# Design review: a three-helix minibinder against a ribosomal-protein acetyltransferase

E104 is the most distinctive residue of this site: an acidic side chain on a strand, in the middle of a surface that also offers aromatic and hydrophobic residues. The target is [Ribosomal protein bS18]-alanine N-acetyltransferase from Bacillota, an enzyme that acetylates the N-terminal alanine of ribosomal protein bS18. On one side of E104 lie the target's W59, E64, H66 and T68, also on strands, with F35, M62 and D63 on loops beyond them. On another side is the loop running from K129 to I132, and helix residues E13, Y24, A25 and E29 complete the site.

Target sequence: MELKDLQHVLEIESHSFTTPWSHYAFLTELRDNSFASYFVAKIKSPDKKDEIVGYAGMWIIMDEAHITTIAVEERYRRMGVGEKLLRHIIETAKEKGAVGMTLEVKESNMAARNLYEKLGFEIRGIRKKYYIEDNEDALIMWKDDLINDVEK

The binder is a 63-residue minibinder. In the starting model, its helix 1 laid I6, K9, L10, F13 and F14 over the target's F35, M62 and W59, while helix 3 carried most of the polar contacts, including salt bridges from K53 and R57 to E104.

Starting binder sequence: MEAERIFEKLLRFFGPFSRYILRILQEYFRLFLEAPDPADRRRVLLEAARFAKSEYRRWRYGR

Co-folded model of the target and the binder:
């Protein structure tokens, strides 16, 4: 993810989240957060320009990767974009020395939970009332064995 | 030293964000400095990082 991507990323953000991150928040992550890695998913358009259809980000601290966001443009959902983004982040985390990866997800978000479970994430805990707007609980999910995934 | 530098980066990044987050991270930092060995220091740092990321993300996805 580069600064030139932010306009399109912010459009996706506004459609994906009730309280979207600002331009300043993304700029801070890209310029000032040494832990952060952010990625865009692109598809080739009939108009000959690559189109951003999703993005994801994580923090790598020590040997742990922490997913901060993953979003797919609504029109491109159910086309495997989310899975490709998640697989890319997992591979990048392995390359950077992470042995485990974690995230929070809404308890009610069955589509996201199913995707994470498919890729080897397991529920390890709950943060009560994590989502401030609706007081929904977050499930804490972990994928541990990143090193062993490389050999299979 | 490496782990201490990482912890100081957490404090600097999150300090301006929230007094609540900063106060808790300062408690973790005290525990980190008092930890008897490198394994305990690593555990305290990882717990602090998980807390900081969780709270930062929580404020982002409130709605």
């Amino acid at each position: 993810m580069e600064l030139k991507d932010l306009q399109h990323v912010l459009e996706i953000e506004s459609h994906s989240f009730t309280t979207p991150w600002s331009h300043y928040a993304f700029l801070t992550e890209l310029r000032d957060n040494s832990f952060a890695s952010y990625f865009v998913a692109k598809i080739k358009s009939p108009d000959k320009k690559d189109e951003i259809v999703g993005y994801a980000g994580m923090w790598i601290i020590m040997d742990e990767a922490h997913i901060t966001t993953i979003a797919v443009e609504e029109r491109y959902r159910r086309m495997g974009v989310g899975e490709k983004l998640l697989r890319h982040i997992i591979e990048t985390a392995k390359e950077k020395g992470a042995v485990g990866m974690t995230l929070e997800v809404k308890e009610s978000n069955m589509a996201a939970r199913n995707l994470y479970e498919k890729l080897g994430f397991e529920i390890r805990g709950i943060r009560k009332k994590y989502y401030i707007e609706d007081n929904e609980d977050a499930l804490i999910m972990w994928k541990d064995d990143l090193i062993n995934d490389v050999e299979k | 030293m490496e782990a201490e530098r990482i912890f100081e980066k957490l404090l600097r990044f999150f300090g301006p964000f929230s007094r609540y987050i900063l106060r808790i991270l300062q408690e973790y930092f005290r525990l980190f400095l008092e930890a008897p060995d490198p394994a305990d220091r690593r555990r305290v740092l990882l717990e602090a990082a998980r807390f900081a990321k969780s709270e930062y993300r929580r404020w982002r996805y409130g709605r």

Nobody has tested these proteins at the bench; every structure and every outcome below was computed by a structure prediction model. Each trial was compared with the parent sequence, meaning the best design up to that point, and a mutation was carried forward only if the new design ranked better.

Trial 1. I6N/K53R changed both binding helices. I6, on helix 1, packed against the target's F35 and M62; K53, on helix 3, packed on W59, H66 and T68, hydrogen-bonded to the backbone of I67 and formed a salt bridge with E104. The pair was predicted to be severely harmful, and the parent sequence stayed. The model gave no trustworthy placement, so no new contacts can be read. A polar asparagine probably suits the hydrophobic F35 and M62 poorly, but the two mutations were not separated here.

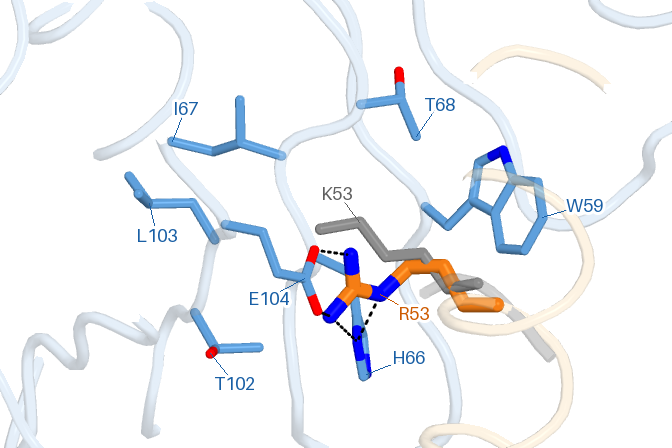
K53R in trial 1, with the old side chain in gray, the new one in orange and target residues including W59, H66, T68 and E104 in blue. Throughout, dashed lines are the polar contacts of just the one model drawn; the text follows the consensus of the predictions, so the two can differ.

Trial 2. I6E tested the same helix 1 position alone, where isoleucine packed against the target's F35 and M62. It was predicted to be harmful, and the parent sequence was kept. The new complex was not modelled with confidence. The likely reason is that a charged side chain replaced a hydrophobic one beside two hydrophobic target residues.

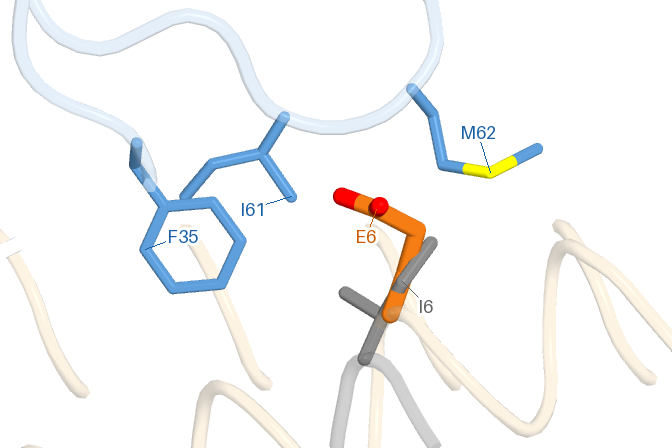
I6E in trial 2, near target residues F35, I61 and M62.

Trial 3. R58A shortened a helix 3 residue facing the target's 129–132 loop. R58 hydrogen-bonded to the backbone of K129 and Y130, packed on Y130 and I132, and made a further hydrogen bond to Y130 through its own backbone. The mutation was predicted to be harmful and was dropped. No reliable pose emerged. Alanine has neither the length nor the polar group to replace the arginine side chain's contacts, which probably explains the loss.

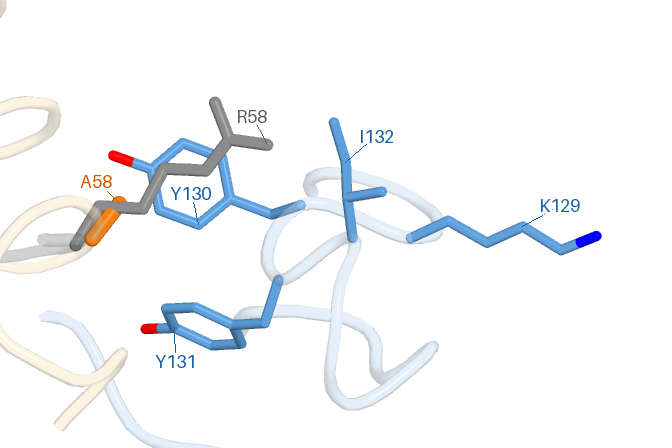
R58A in trial 3, near target residues K129, Y130, Y131 and I132.

Trial 4. R42F/L45M altered the start of helix 3. R42 formed a salt bridge with the target's D63, and L45 packed on M62. Together the mutations were predicted to be severely harmful, so the parent sequence did not change. The model could not place the variant convincingly. Phenylalanine cannot pair with the acidic D63, a plausible cause, though the share owed to L45M is unknown.

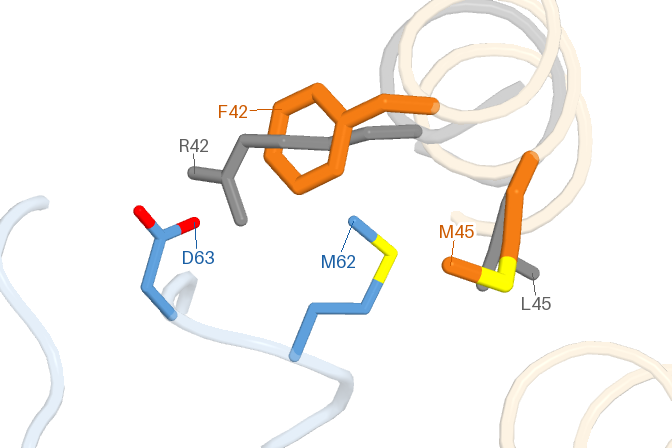
R42F/L45M in trial 4, near target residues M62 and D63.

Trial 5. F51Y/G62N combined a helix 3 position that had no steady target contact with one in the C-terminal loop. G62 had only a backbone hydrogen bond to the target's T19. The pair was predicted to be helpful, and both mutations were carried into the parent sequence. N62 now packed on I132, while Y51 still had no steady contact. Asparagine brings a side chain where glycine has none, which may have helped, but the pair does not show which mutation mattered.

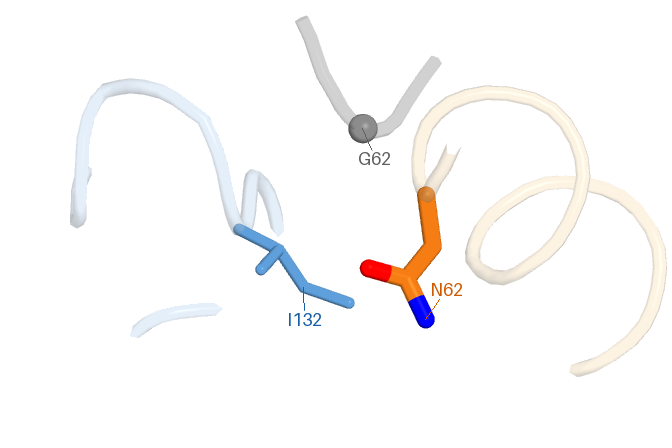
G62N in trial 5, with the old binder laid onto the new pose, near target residue I132.

Trial 6. L46P/R50M changed two helix 3 residues one turn apart. L46 packed on the target's M62 and E64; R50 formed a salt bridge with E64 and packed on H66 and W142. The outcome was predicted to be severely harmful, and neither mutation was kept. The resulting pose was too uncertain to interpret. Proline tends to disrupt a helix and methionine cannot form a salt bridge, so either could have contributed.

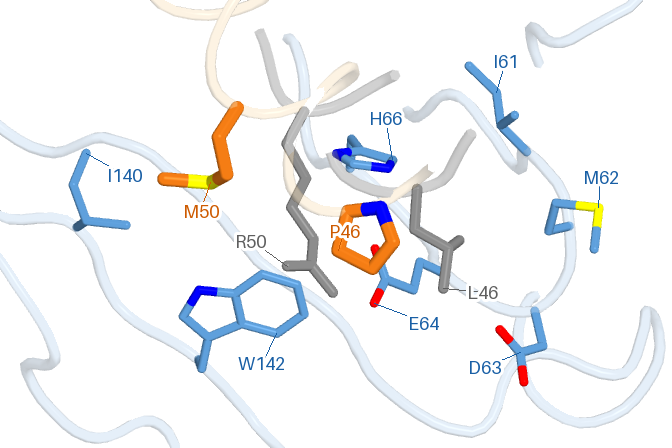
L46P/R50M in trial 6, with the variant laid onto the earlier design's pose, near target residues including M62, E64, H66 and W142.

Trial 7. R58T returned to the arginine over the 129–132 loop. It still hydrogen-bonded to the backbone of K129 and Y130 and packed on Y130 and I132, although it also sat close to the target's R127, a like charge. The mutation was predicted to be severely harmful and was not adopted. Again there was no dependable pose. Threonine is polar but, like alanine, much shorter than arginine, which suggests that reach matters here more than relief from R127.

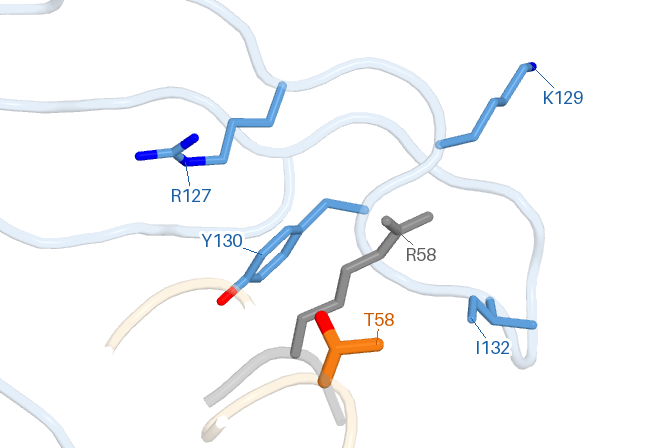
R58T in trial 7, near target residues R127, K129, Y130 and I132.

Trial 8. K53H/Y61F worked near the middle and end of helix 3. K53 packed on the target's W59, H66 and T68, bonded to the backbone of I67 and formed a salt bridge with E104; Y61 packed on T19. The pair was predicted to be helpful and joined the parent sequence. H53 kept its packing on W59 and H66 and gained hydrogen bonds to T68 and to the backbone of H66. F61 packed on W21, T68 and T69, and the backbone of R60 bonded to W21. Aromatic side chains suit W59 and W21, a likely benefit, though the two mutations were not tested apart.

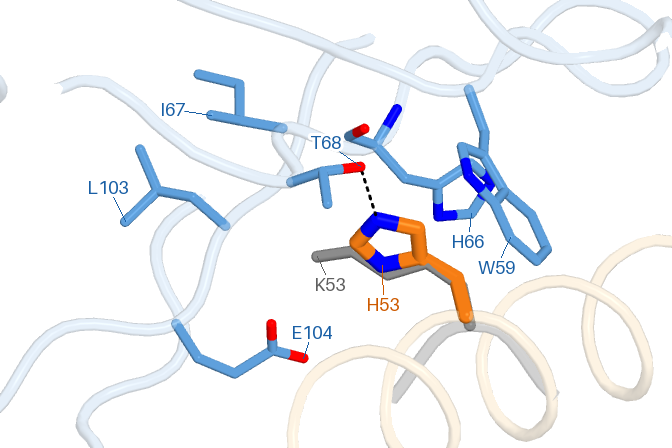
K53H in trial 8, near target residues including W59, H66, T68 and E104.

Trial 9. L10V trimmed a helix 1 leucine that packed on the target's F35. It was predicted to be severely harmful, leaving the parent sequence in place. V10 still packed on F35, so the listed contacts do not account for so large a drop. Valine's smaller size may leave the area less well filled.

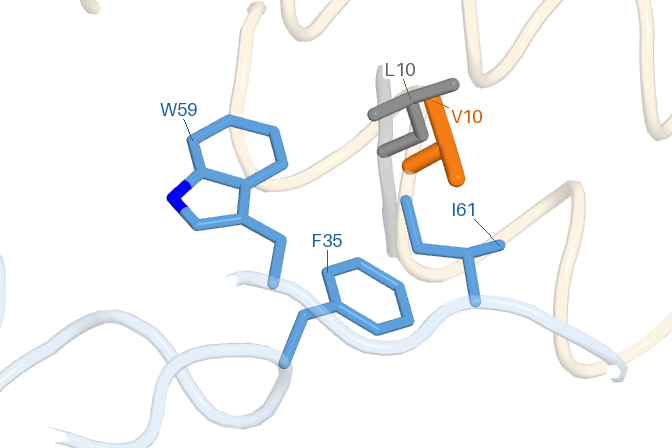
L10V in trial 9, near target residues F35, W59 and I61.

Trial 10. K9I replaced a helix 1 lysine that also packed on the target's F35. The mutation was predicted to be harmful and was set aside. I9 kept the contact with F35, and I6 even gained packing on I61. The contacts therefore do not explain the result.

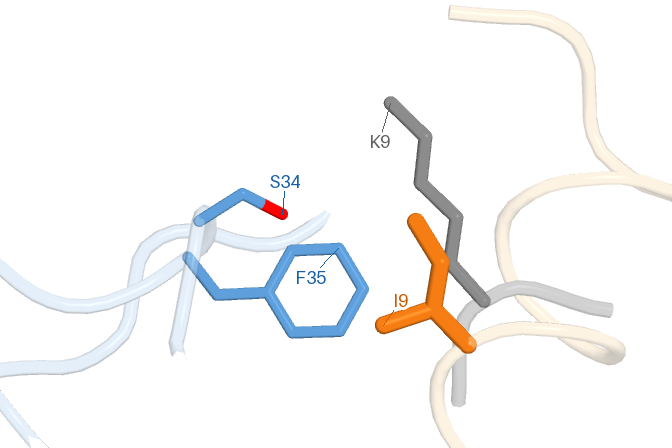
K9I in trial 10, near target residues S34 and F35.

Trial 11. L10K/L46R put a positive charge on each binding helix. L10 packed on the target's F35, and L46 on M62 and E64. The pair was predicted to be severely harmful, and the parent sequence remained. No confident placement came back. Charged side chains are probably poor substitutes beside F35 and M62, even with the acidic E64 close to position 46, but the pair cannot assign the damage.

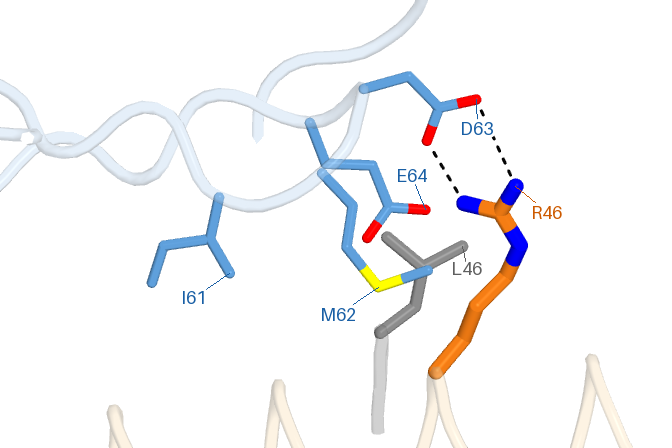
L46R in trial 11, near target residues I61, M62, D63 and E64.

Trial 12. L46F/R63Y paired the same helix 3 leucine, which packed on the target's M62 and E64, with the last residue of the binder. R63 formed a salt bridge with E13, packed on E13 and F17, and hydrogen-bonded to T69. The outcome was predicted to be severely harmful, and both mutations were discarded. The model offered no pose worth reading. Tyrosine cannot keep the salt bridge to E13, and phenylalanine may be too bulky at position 46; which counted more is open.

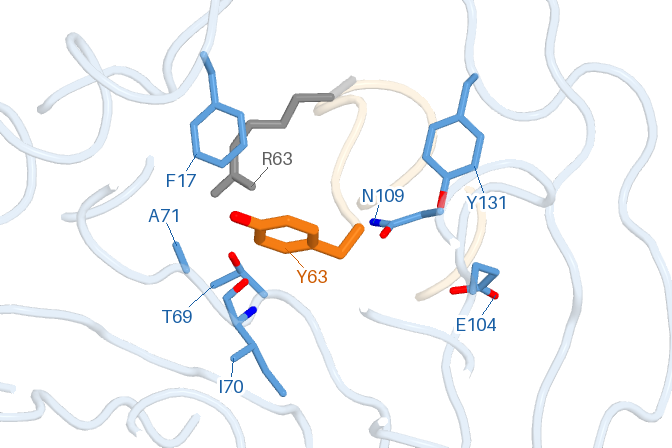
R63Y in trial 12, with the variant laid onto the earlier design's pose, near target residues including F17, T69 and E104.

Trial 13. S54I changed a small helix 3 residue that hydrogen-bonded to the target's E104 and R127, and to Y130 through its backbone. The mutation was predicted to be severely harmful, so serine stayed. The new pose was not reliable. Isoleucine's side chain cannot hydrogen-bond, which leaves the charged E104 and R127 without that partner and probably explains the result.

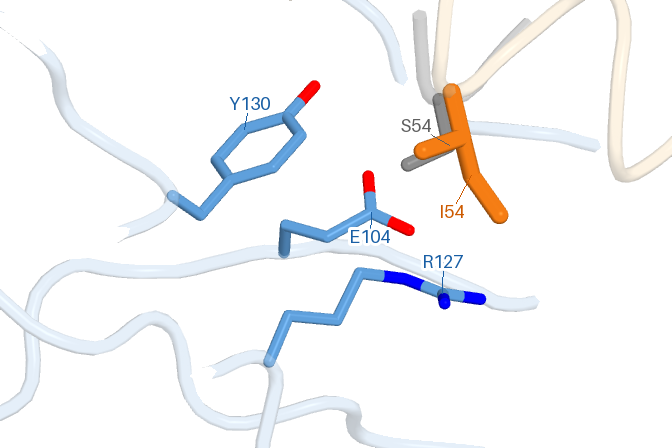
S54I in trial 13, near target residues E104, R127 and Y130.

Trial 14. R57A removed the large side chain next to E104 on the target. R57 formed a salt bridge with E104, hydrogen-bonded to Y131 and to the backbone of T68, and packed on T68. The mutation was predicted to be severely harmful and went no further. A57 made only slight contact with Y130. Nearby, H53 exchanged its bonds to T68 and the backbone of H66 for one to the backbone of I67, and I6 lost its packing on M62. Losing the charge and hydrogen bonds of arginine is the likely cause.

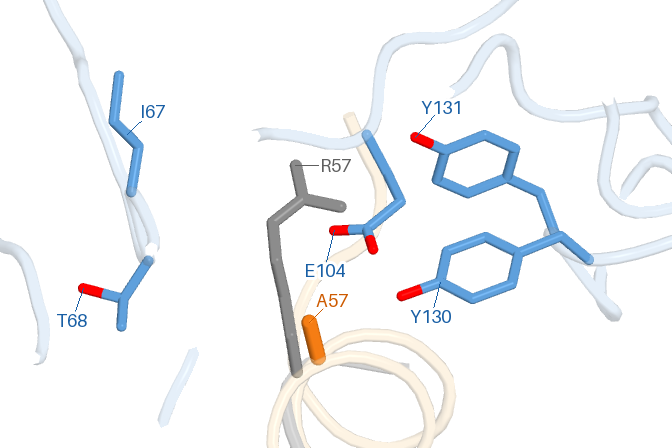
R57A in trial 14, near target residues I67, T68, E104, Y130 and Y131.

Trial 15. R50H/Y56N changed two helix 3 contacts. R50 formed a salt bridge with the target's E64 and packed on H66 and W142; Y56 packed on W21, E29 and W59 and hydrogen-bonded to E29. Together they were predicted to be severely harmful, and the parent sequence was retained. The pose was again unclear. Asparagine lacks the aromatic ring that lay against W21 and W59, a likely part of the loss, but R50H may also have contributed.

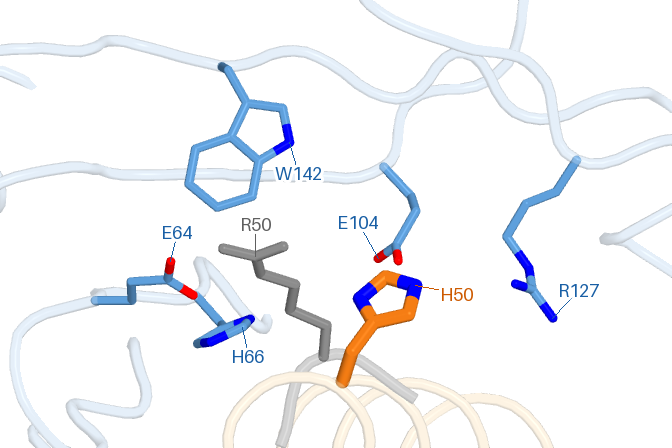
R50H in trial 15, near target residues E64, H66, E104, R127 and W142.

Trial 16. R50H was then tried alone, against the same E64 salt bridge and the same packing on H66 and W142. It was predicted to be harmful, though less so than the pair in trial 15, and it was not kept. H50 still packed on H66 and hydrogen-bonded to R127, but its contacts with E64 and W142 were gone. Histidine is shorter than arginine and less reliably charged, which fits the lost salt bridge.

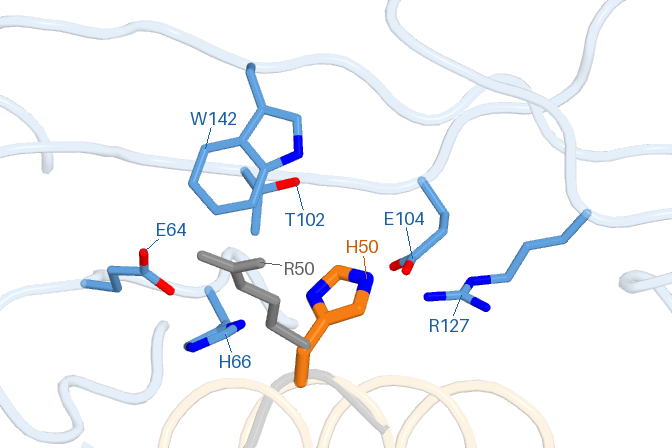
R50H in trial 16, near target residues including E64, H66, R127 and W142.

Trial 17. E2R reversed a charge near the binder's N-terminus, where E2 had no steady contact with the target. It was predicted to be helpful and was carried forward. R2 had no steady contact either, so the interface does not explain the gain.

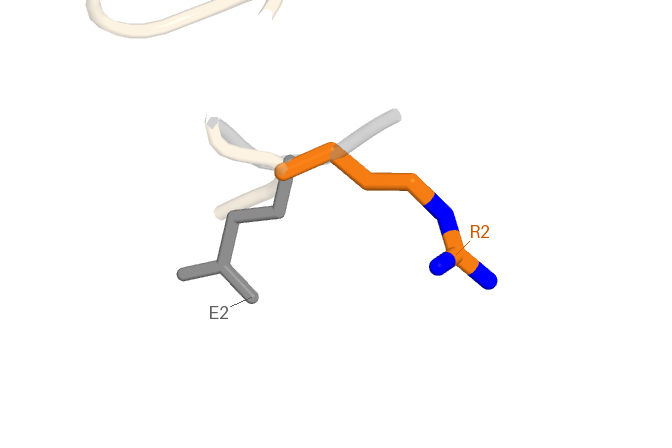
E2R in trial 17, where no target residue is close enough to be drawn.

The design from trial 17 is the overall best, predicted to rank far above the start. It carries E2R, F51Y, K53H, Y61F and G62N.

Final binder sequence: MRAERIFEKLLRFFGPFSRYILRILQEYFRLFLEAPDPADRRRVLLEAARYAHSEYRRWRFNR

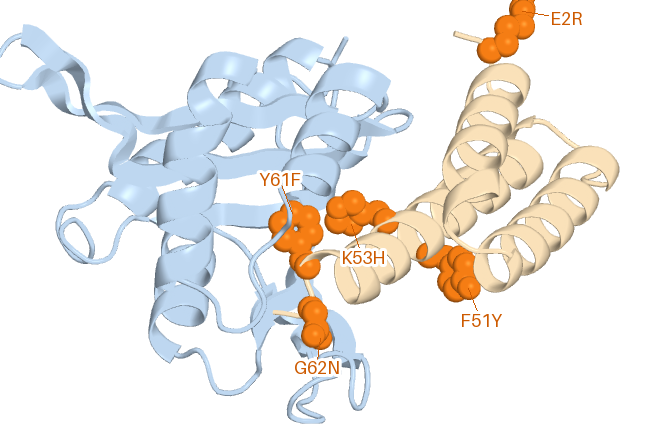
The whole final complex, with the target in pale blue, the binder in pale orange and the side chains that differ from the start as orange spheres.

Taken together, the predictions favor a binder with a hydrophobic helix 1 and a polar, arginine-rich helix 3. On helix 1, position 6 should stay hydrophobic against the target's F35 and M62, and position 10 should stay leucine, since even valine was costly. Lysine is favored at position 9, for reasons the contacts do not reveal. On helix 3, the safest choices are arginine at 50 for E64, serine at 54 for E104 and R127, and arginine at 57 and 58 for the E104 region and the 129–132 loop. Leucine at 46, arginine at 42 and 63, and tyrosine at 56 also look worth keeping, though they were changed only alongside other mutations. Histidine at 53, phenylalanine at 61 and asparagine at 62 are supported only as parts of helpful pairs. What the predictions advise against is placing charge beside F35 and M62, shortening the arginines at 57 and 58, or putting a greasy side chain where serine 54 meets charged target residues.